# Fitting a nanobody to a CRM domain

A binder for this site has to cover hydrophobic side chains that lie among charged ones. Leucines, prolines and a tyrosine offer surface to pack against, while the neighbouring lysine, arginines and acidic residues are costly to bury without partners. The target is a CRM domain-containing protein from an Opitutae bacterium, possibly a single domain of it, and the binder is a nanobody. All structures and outcomes here are model predictions, not experimental results.

Target sequence: MSYTLTGKDRGRLKSLAKTRPVDLKVGKKGITDNLLSEIRRLIENEPLLKLRLSPDKSLRLEQISELEGKLPVSLIAMVGKTASFLKLDP

Starting nanobody: QVQLVQSGGGLVQAGGSLRLSCAASVRISDNIWIGWYRQAPGKQRELVADIWGESLINYADSGKGRFTISRDNAKNTVYLQMNRLKPEDTAVYYCHAVDLSTTRDRAWGQGTQVTVSS

In silico complex, binder last:
Amino acid sequence: MSYTLTGKDRGRLKSLAKTRPVDLKVGKKGITDNLLSEIRRLIENEPLLKLRLSPDKSLRLEQISELEGKLPVSLIAMVGKTASFLKLDP
Amino acid sequence: QVQLVQSGGGLVQAGGSLRLSCAASVRISDNIWIGWYRQAPGKQRELVADIWGESLINYADSGKGRFTISRDNAKNTVYLQMNRLKPEDTAVYYCHAVDLSTTRDRAWGQGTQVTVSS
């Protein structure tokens, strides 16, 4: 079960997403099985994930869609080339 | 470095209650996420409840309606109140703290055994 978020909570999450260091970078090979395994391990132990994605905006949006489709996460913020996600389930 | 010291736990009969405590060595700010995990023999560790700041609280289905997570900022302590305990709640319980803004400031508590007899 995911958190119940208000608009104020979303604002706090967006502010936190700006200050948090990038957890992982998506390389030129894109979203690989190894990357997904690393992400699954990270979100087992905390609710927030910040990724650096493609510098190309069109590909970056595709990567976000792919991540939400393959992982139990939801996009909460985009800052430049980064995207931050909240884990949907405990 | 964040250090977490757990207390509480023990043996209780089914239907009983226990309160677990997790005291932090640093102030629990709004950026600190704390989760309670448990691991039963032969099973993978699972998240049972978490609290982020004062108001962002989540429960796993296994304890929903029976478990309550809370915090006391004056004591830098997070609690897990477990009511109507069942034998399947038997496990070692761990608290975990993460500063979500820095990511490097994180710690696990030492673990406490909860045993629920029928």
């Amino acid at each position: 079960m995911s958190y119940t978020l208000t608009g104020k909570d979303r604002g706090r999450l967006k502010s936190l997403a700006k200050t948090r260091p990038v957890d992982l970078k998506v390389g030129k090979k894109g979203i690989t099985d190894n990357l997904l395994s690393e992400i699954r391990r990270l979100i087992e132990n905390e609710p927030l994930l910040k990724l650096r994605l493609s510098p190309d905006k069109s590909l970056r949006l595709e990567q976000i869609s792919e991540l939400e489709g393959k992982l139990p996460v939801s996009l909460i913020a985009m800052v430049g080339k980064t995207a931050s996600f909240l884990k949907l389930d405990p | 470095q964040v250090q977490l010291v757990q207390s509480g736990g023990g043996l209780v009969q089914a239907g009983g209650s226990l309160r677990l405590s997790c005291a932090a060595s640093v102030r629990i700010s709004d950026n600190i996420w704390i989760g309670w995990y448990r691991q039963a023999p032969g099973k993978q560790r699972e998240l049972v409840a978490d609290i982020w700041g004062e108001s962002l609280i989540n429960y796993a289905d296994s304890g929903k309606g029976r478990f309550t997570i809370s915090r006391d900022n004056a004591k830098n302590t997070v609690y897990l109140q477990m009511n109507r305990l069942k034998p399947e709640d038997t496990a070692v319980y761990y608290c975990h703290a993460v500063d979500l803004s820095t990511t490097r400031d994180r710690a696990w508590g030492q673990g406490t055994q909860v045993t629920v007899s029928s």

Numbering is sequential along each chain, without an antibody numbering scheme. Every edit is made in the binder, and each candidate is built from and compared with the incumbent, the best design so far.

## The CDR loops around the target's Pro47 and Tyr3

For W33M/V98P/L100F, the model expects binding to fall sharply. In the incumbent, Trp33 lies on the target's Asn45, Glu46 and Pro47, and Val98 on its Glu46. Leu100 packs against the target's Leu16, Pro47 and Leu48, with a backbone hydrogen bond to Arg20. The candidate cannot be placed reliably, and with all three positions altered, no single edit can be blamed.

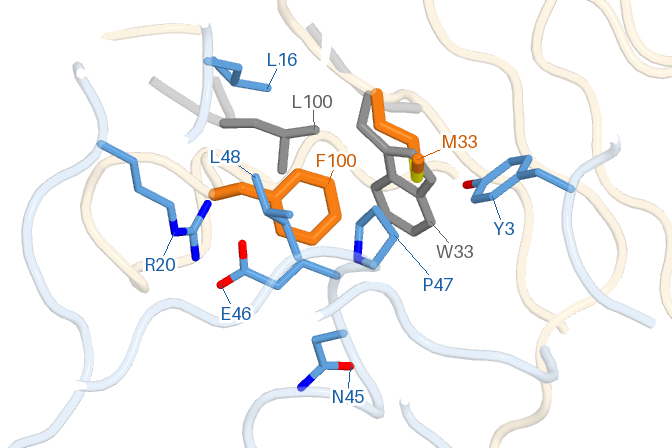
L100F and W33M are laid onto the earlier pose near the target's Leu16 and Pro47, with old side chains gray, new ones orange and target residues blue. Dashes in these pictures mark polar contacts in a single prediction; the text follows the consensus of the predictions, so the two can differ.

Next, N58L/S101P gives a large predicted loss relative to the incumbent. In CDR2, Asn58 rests on the target's Tyr3 and Pro90, while Ser101 in CDR3 only grazes the region from its Leu16 to Pro21. No dependable pose emerges. Leucine removes a polar amide and proline restricts the loop, and either could be responsible.

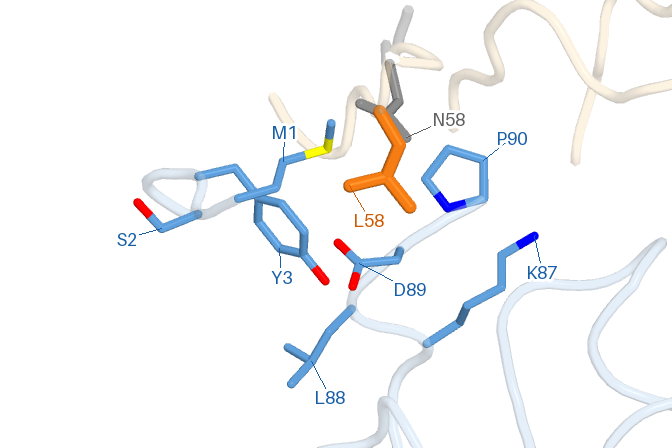
N58L is shown with the target's Met1, Tyr3 and Pro90.

Carrying L56V/S101T, the binder is predicted to bind less well. Leu56 covers the target's Tyr3, Leu5 and Asp9, but the shorter valine no longer reaches Leu5. Thr101 settles against the target's Leu16, which serine only brushed. The lost hydrophobic contact plausibly outweighs the new one, although the edits are not separated.

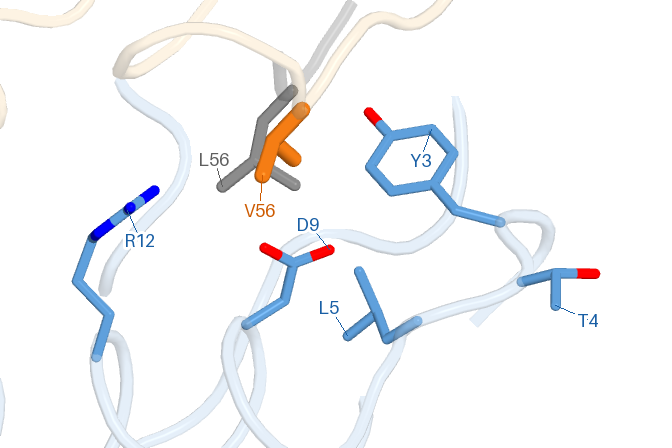
L56V is shown with the target's Tyr3, Leu5 and Asp9.

With D50E/N58E/T102R, predicted binding turns steeply downward. The incumbent's Asp50 hydrogen-bonds to the target's Tyr3, Asn58 packs on the same residue, and Thr102 skims the target's Pro21. The model finds no convincing arrangement for the candidate. Two long carboxylates near one aromatic ring may be hard to accommodate, but the arginine could also contribute.

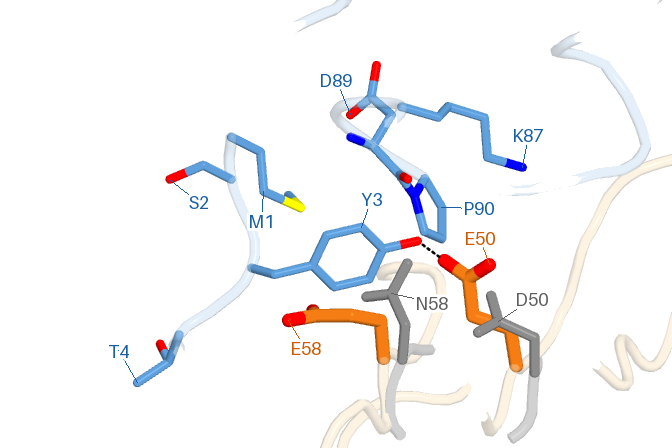
N58E and D50E are shown with the target's Tyr3 and Pro90.

Under I57A/N58Y/L100F, predicted affinity goes far down. Ile57 has only a glancing contact with the target's Tyr3, whereas the other two edits put large rings at positions that already pack on the target. The pose becomes uncertain, leaving no new contacts to interpret.

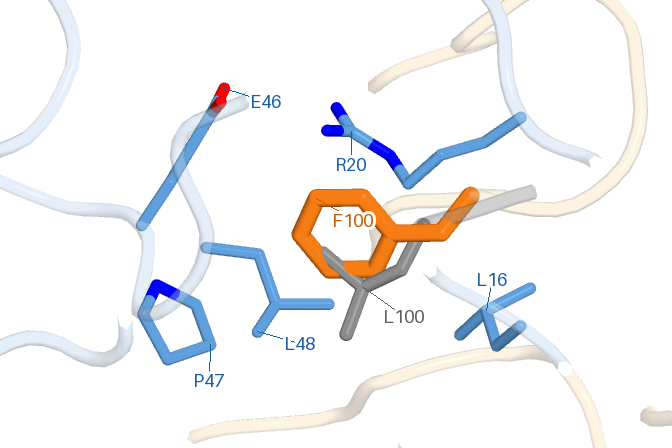
L100F is shown with the target's Leu16, Pro47 and Leu48.

For N58Y/T102E, the model expects binding to drop heavily. This candidate keeps Leu100, places tyrosine at the position facing the target's Tyr3 and Pro90, and adds a charge near its Pro21. It too lacks a trustworthy pose, so the phenylalanine of the previous candidate is not required for such a loss.

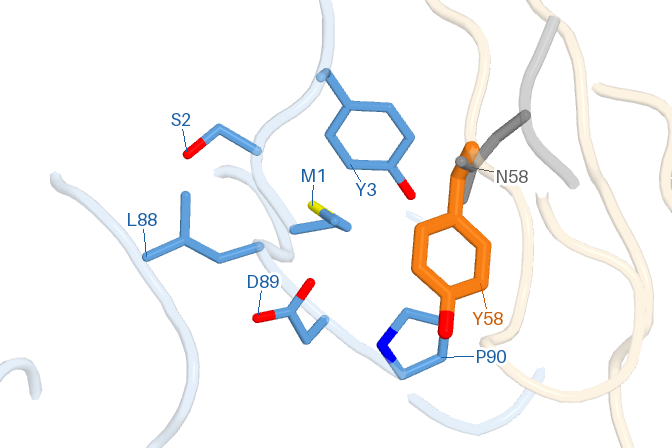
N58Y is shown with the target's Met1, Tyr3 and Pro90.

Examined alone, N58Y produces a large loss in predicted binding. Replacing the small amide that meets the target's Tyr3 and Pro90 is enough to leave the complex unresolved. One reading is that the ring does not fit the way the starting design sits on the target.

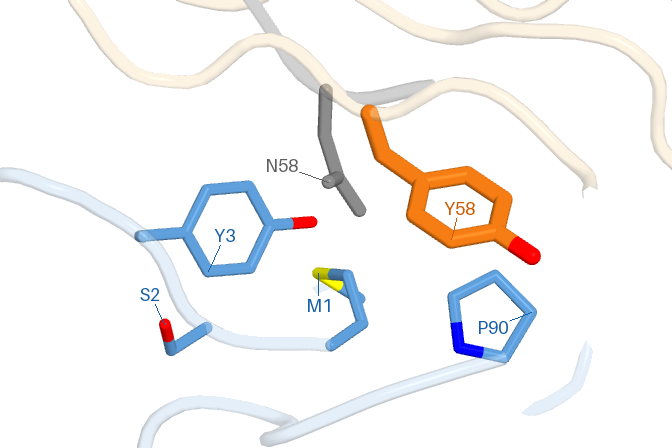
The single edit N58Y is shown with the target's Met1, Ser2, Tyr3 and Pro90.

## The Glu46 edge and the Tyr3 flank

Carrying V98A, the binder is impaired in predicted binding. Val98 packs on the target's Glu46, which alanine scarcely reaches. New contacts from Thr103 to the target's Pro21 and from Trp108 to its Asn45 apparently do not compensate. In this setting, valine's extra carbons seem useful against the glutamate side chain.

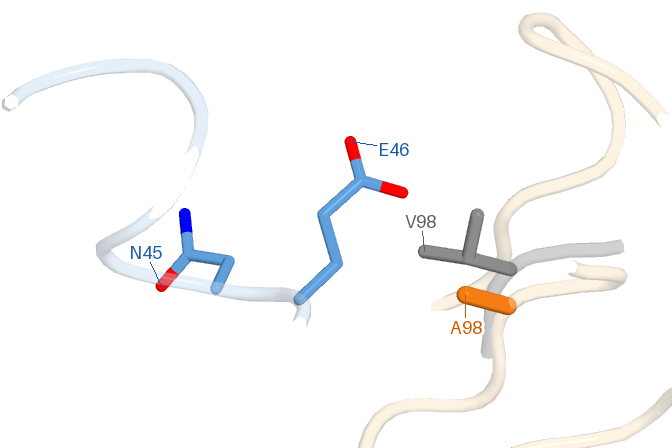
V98A is shown with the target's Asn45 and Glu46.

With D50L, predicted binding moves upward, and this candidate becomes the incumbent. The hydrogen bond from Asp50 to the target's Tyr3 disappears, and leucine only brushes its Pro90. The likely benefit is the removal of a carboxylate that costs more to shield from water than its hydrogen bond repays.

Contacts shift elsewhere too. The binder's Tyr37 trades a hydrogen bond to the target's Glu44 backbone for packing on Asn45, and Trp33 leaves the target's Asn45 and Glu46. Trp52 gains the target's Asp9, and Thr103 its Pro21.

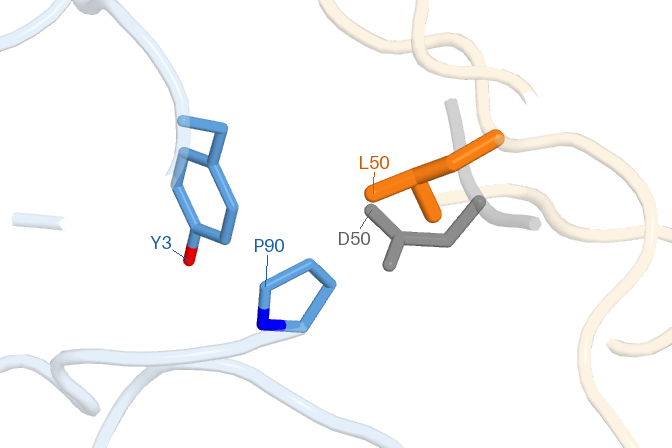
D50L is shown with the target's Tyr3 and Pro90.

Under L56E, predicted affinity goes down sharply. In the new incumbent, Leu56 packs on the target's Leu5, and with glutamate there is no reliable pose. A negative charge probably suits neither that hydrophobic partner nor the target's nearby Asp9.

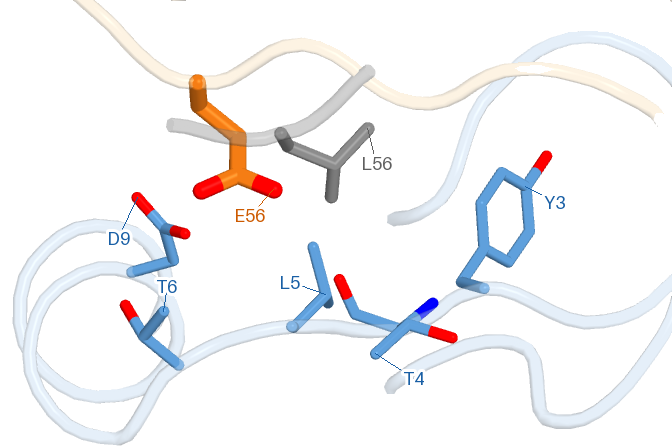
L56E is shown with the target's Tyr3, Leu5 and Asp9.

For N58Y/T103G, the model expects binding to rise, and both edits join the incumbent. Asn58 by now makes only faint contact with the target's Tyr3 and Pro90, whereas tyrosine packs on both and on Met1. Gly103 gives up threonine's packing on the target's Pro21 and Asp23, and the binder's Arg104 takes up Pro21.

The same tyrosine brought a large predicted loss in the starting design. Leu50 or Gly103 may allow a seating that accommodates the ring, but these candidates cannot tell us which, or divide the credit between the two new edits.

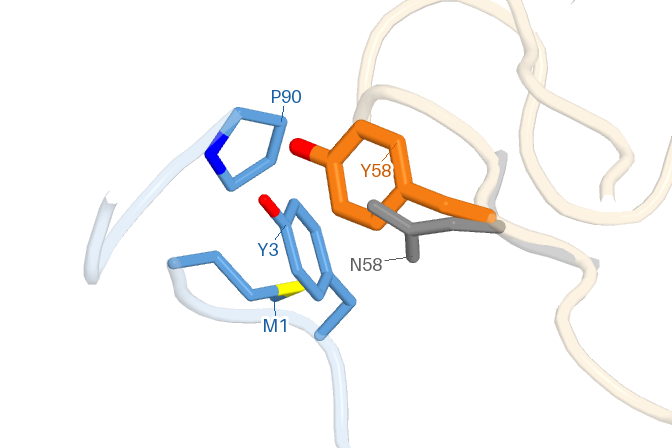
N58Y is shown with the target's Met1, Tyr3 and Pro90.

## CDR3 and CDR2 on the loops of the target

R106W comes out as a large predicted loss against the incumbent. Arg106 forms a salt bridge with the target's Glu46, despite lying near the like charge of its Arg20. Tryptophan cannot replace that bridge and merely grazes the target's Asn45. Leu50 gains packing on the target's Tyr3, but Asp30 loses its salt bridge to the target's Arg12, and Tyr37 its hold on Asn45. The arginine thus seems to help position the whole binder.

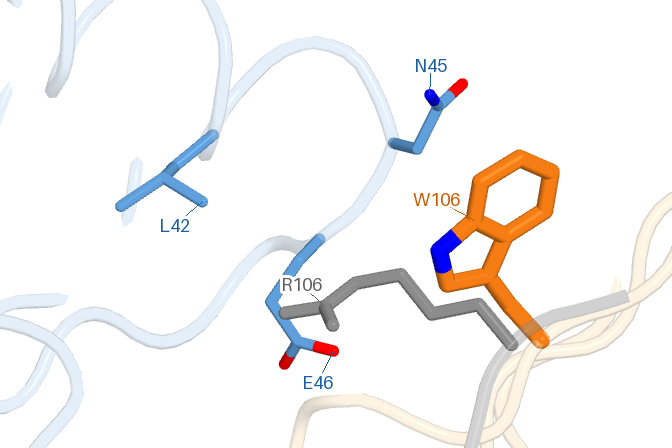
R106W is shown with the target's Leu42, Asn45 and Glu46.

Carrying L56D, the binder is predicted to be severely impaired. Leu56 here lies across the target's Tyr3 and Leu5, and the aspartate variant cannot be placed with confidence. Both acids give the same outcome, which suggests that adjusting the length of a charged side chain does not replace hydrophobic packing.

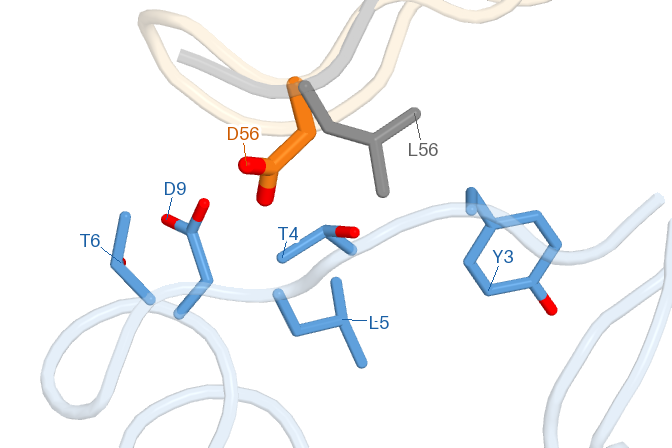
L56D is laid onto the earlier pose beside the target's Tyr3, Leu5 and Asp9.

With L100V, the direction of predicted binding is downward. Valine keeps the packing on the target's Leu16, Pro47 and Leu48 and the backbone hydrogen bond to its Arg20, so the local contacts do not explain the loss. Elsewhere, the salt bridge from Asp30 to the target's Arg12 disappears, perhaps because a shorter side chain alters how the binder sits.

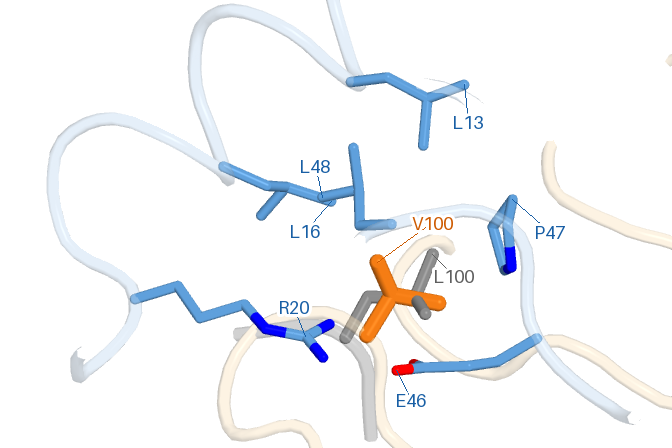
L100V is shown with the target's Leu16, Arg20, Pro47 and Leu48.

Under V98I, predicted affinity holds roughly steady, and the incumbent stays. Isoleucine packs on the target's Glu46 as valine does, and Arg106 adds a hydrogen bond to the backbone of its Leu42. There appears to be room for another carbon but little reward for it.

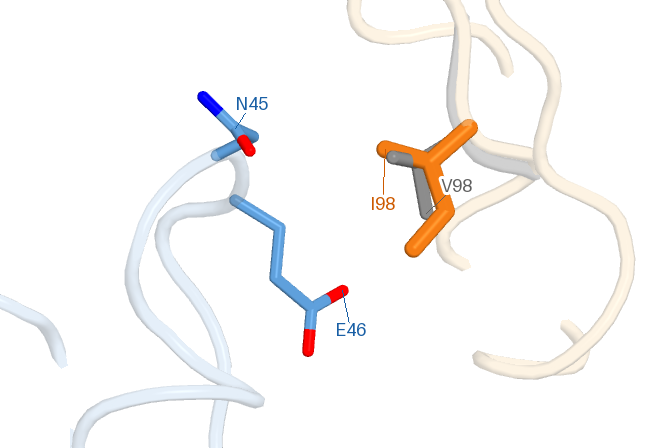
V98I is shown with the target's Asn45 and Glu46.

## The helix face and its neighbours

For W52F/V98A/R104Y, the model expects binding to rise, and all three edits are carried forward. Trp52 lies against the target's Asp9, Arg12 and Leu13, while the smaller phenylalanine covers Arg12, Leu13 and Leu16, a more hydrophobic stretch of helix. Asn31 gains packing on the target's Leu16, and Ser55 gains hydrogen bonds to its Thr6 and Asp9. Ala98 still packs on the target's Glu46, while Tyr104 gives up arginine's contact with Pro21 and finds no stable partner.

A closer fit of CDR2 to the helix is a plausible cause, though no edit is isolated. V98A alone lowered predicted binding in the starting design, so here it may simply be tolerated.

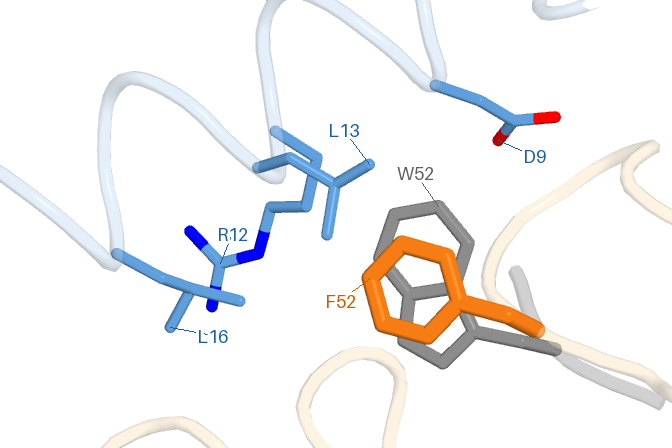
W52F is shown with the target's Asp9, Arg12, Leu13 and Leu16.

The result for G53T/L56N/L100S is a large predicted loss. Gly53 only skirts the target's Asp9, and threonine adds bulk there. The other edits put polar groups where leucines meet the target's Tyr3 and Leu5, and its Leu16, Pro47 and Leu48. No credible pose remains, and any of the three could contribute.

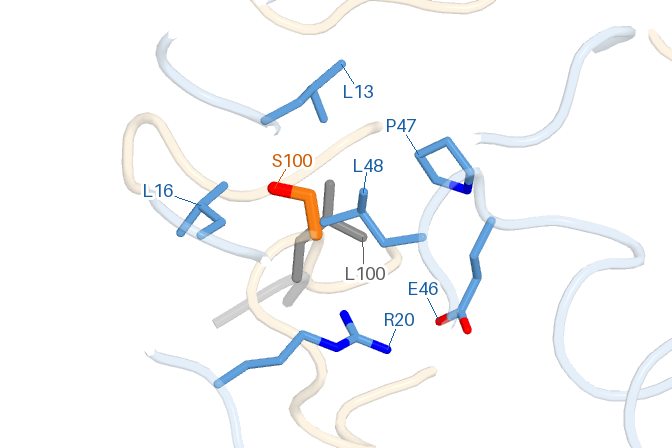
L100S is laid onto the earlier pose beside the target's Leu16, Pro47 and Leu48.

Carrying L56G, the binder is much weakened in the prediction. Leu56 packs on the target's Tyr3 and Leu5 and makes a backbone hydrogen bond to its Asp9. Glycine could in principle keep that bond, yet the pose is unresolved. Since glycine adds no charge, loss of the hydrophobic side chain is the simplest explanation shared with the acidic variants, though added flexibility may matter too.

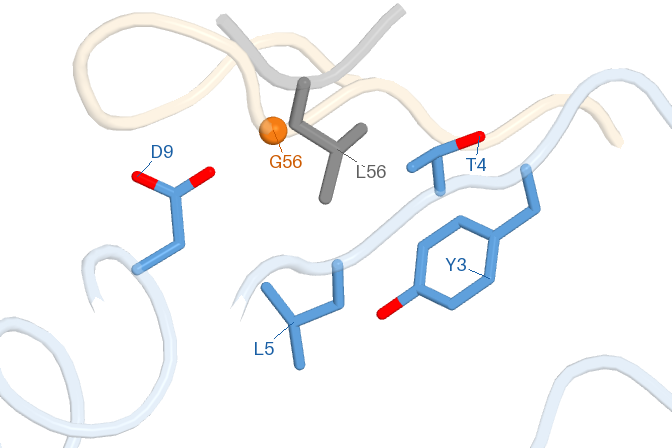
L56G is shown with the target's Tyr3, Leu5 and Asp9.

With N31D/W33F/Y58I, predicted binding heads far downward. Asn31 hydrogen-bonds to the target's Arg12 and packs on Leu16, Trp33 spans its Tyr3, Glu46 and Pro47, and Tyr58 rests on its Pro90. Aspartate might pair with Arg12, but it also brings a charge near Leu16, while both aromatic positions shrink. With no reliable pose, these effects cannot be disentangled.

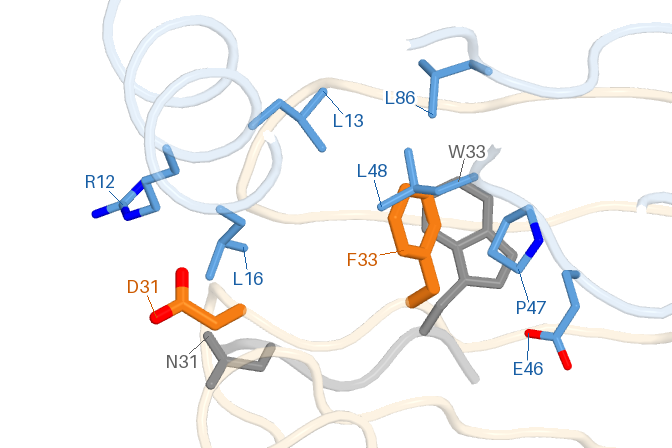
W33F and N31D are shown with the target's Arg12, Leu16, Glu46 and Pro47.

## What this target wants from a binder

The best design carries D50L/W52F/N58Y/V98A/T103G/R104Y. It is predicted to bind far better than the starting nanobody, with a confidently modelled interface.

Final nanobody: QVQLVQSGGGLVQAGGSLRLSCAASVRISDNIWIGWYRQAPGKQRELVALIFGESLIYYADSGKGRFTISRDNAKNTVYLQMNRLKPEDTAVYYCHAADLSTGYDRAWGQGTQVTVSS

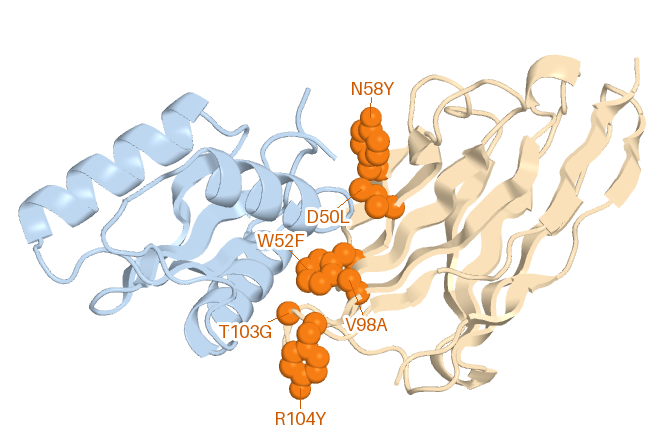
The whole final complex is shown with the target pale blue, the binder pale orange and side chains that differ from the start as orange spheres.

The predictions favor leucine at binder position 56, against the target's Tyr3 and Leu5, and at position 100, against its Leu16, Pro47 and Leu48. Between these patches, the best design uses Trp33 on the target's Pro47 and Phe52 on its helix, although neither is tested alone. Leucine is preferred to aspartate at position 50. Tyr58 suits the target's Pro90 only in the context of Leu50 and Gly103, among the combinations tried, and position 98 can take a modest aliphatic side chain.

Around this core, the modelled interface pairs complementary charges. The binder's Arg106 with the target's Glu46 has the most direct support. The binder's Asp30, Glu54 and Arg45 also meet the target's Arg12, Lys8 and Glu44, respectively, while Asn31, Tyr37 and Ser55 supply hydrogen bonds.

The predictions argue against acids or glycine at position 56, against shortening Leu56 or Leu100, and against trading the charge of Arg106 for aromatic bulk. They also favor judging each edit in its current setting, since a side chain that is disruptive in one design can be part of an improvement in another.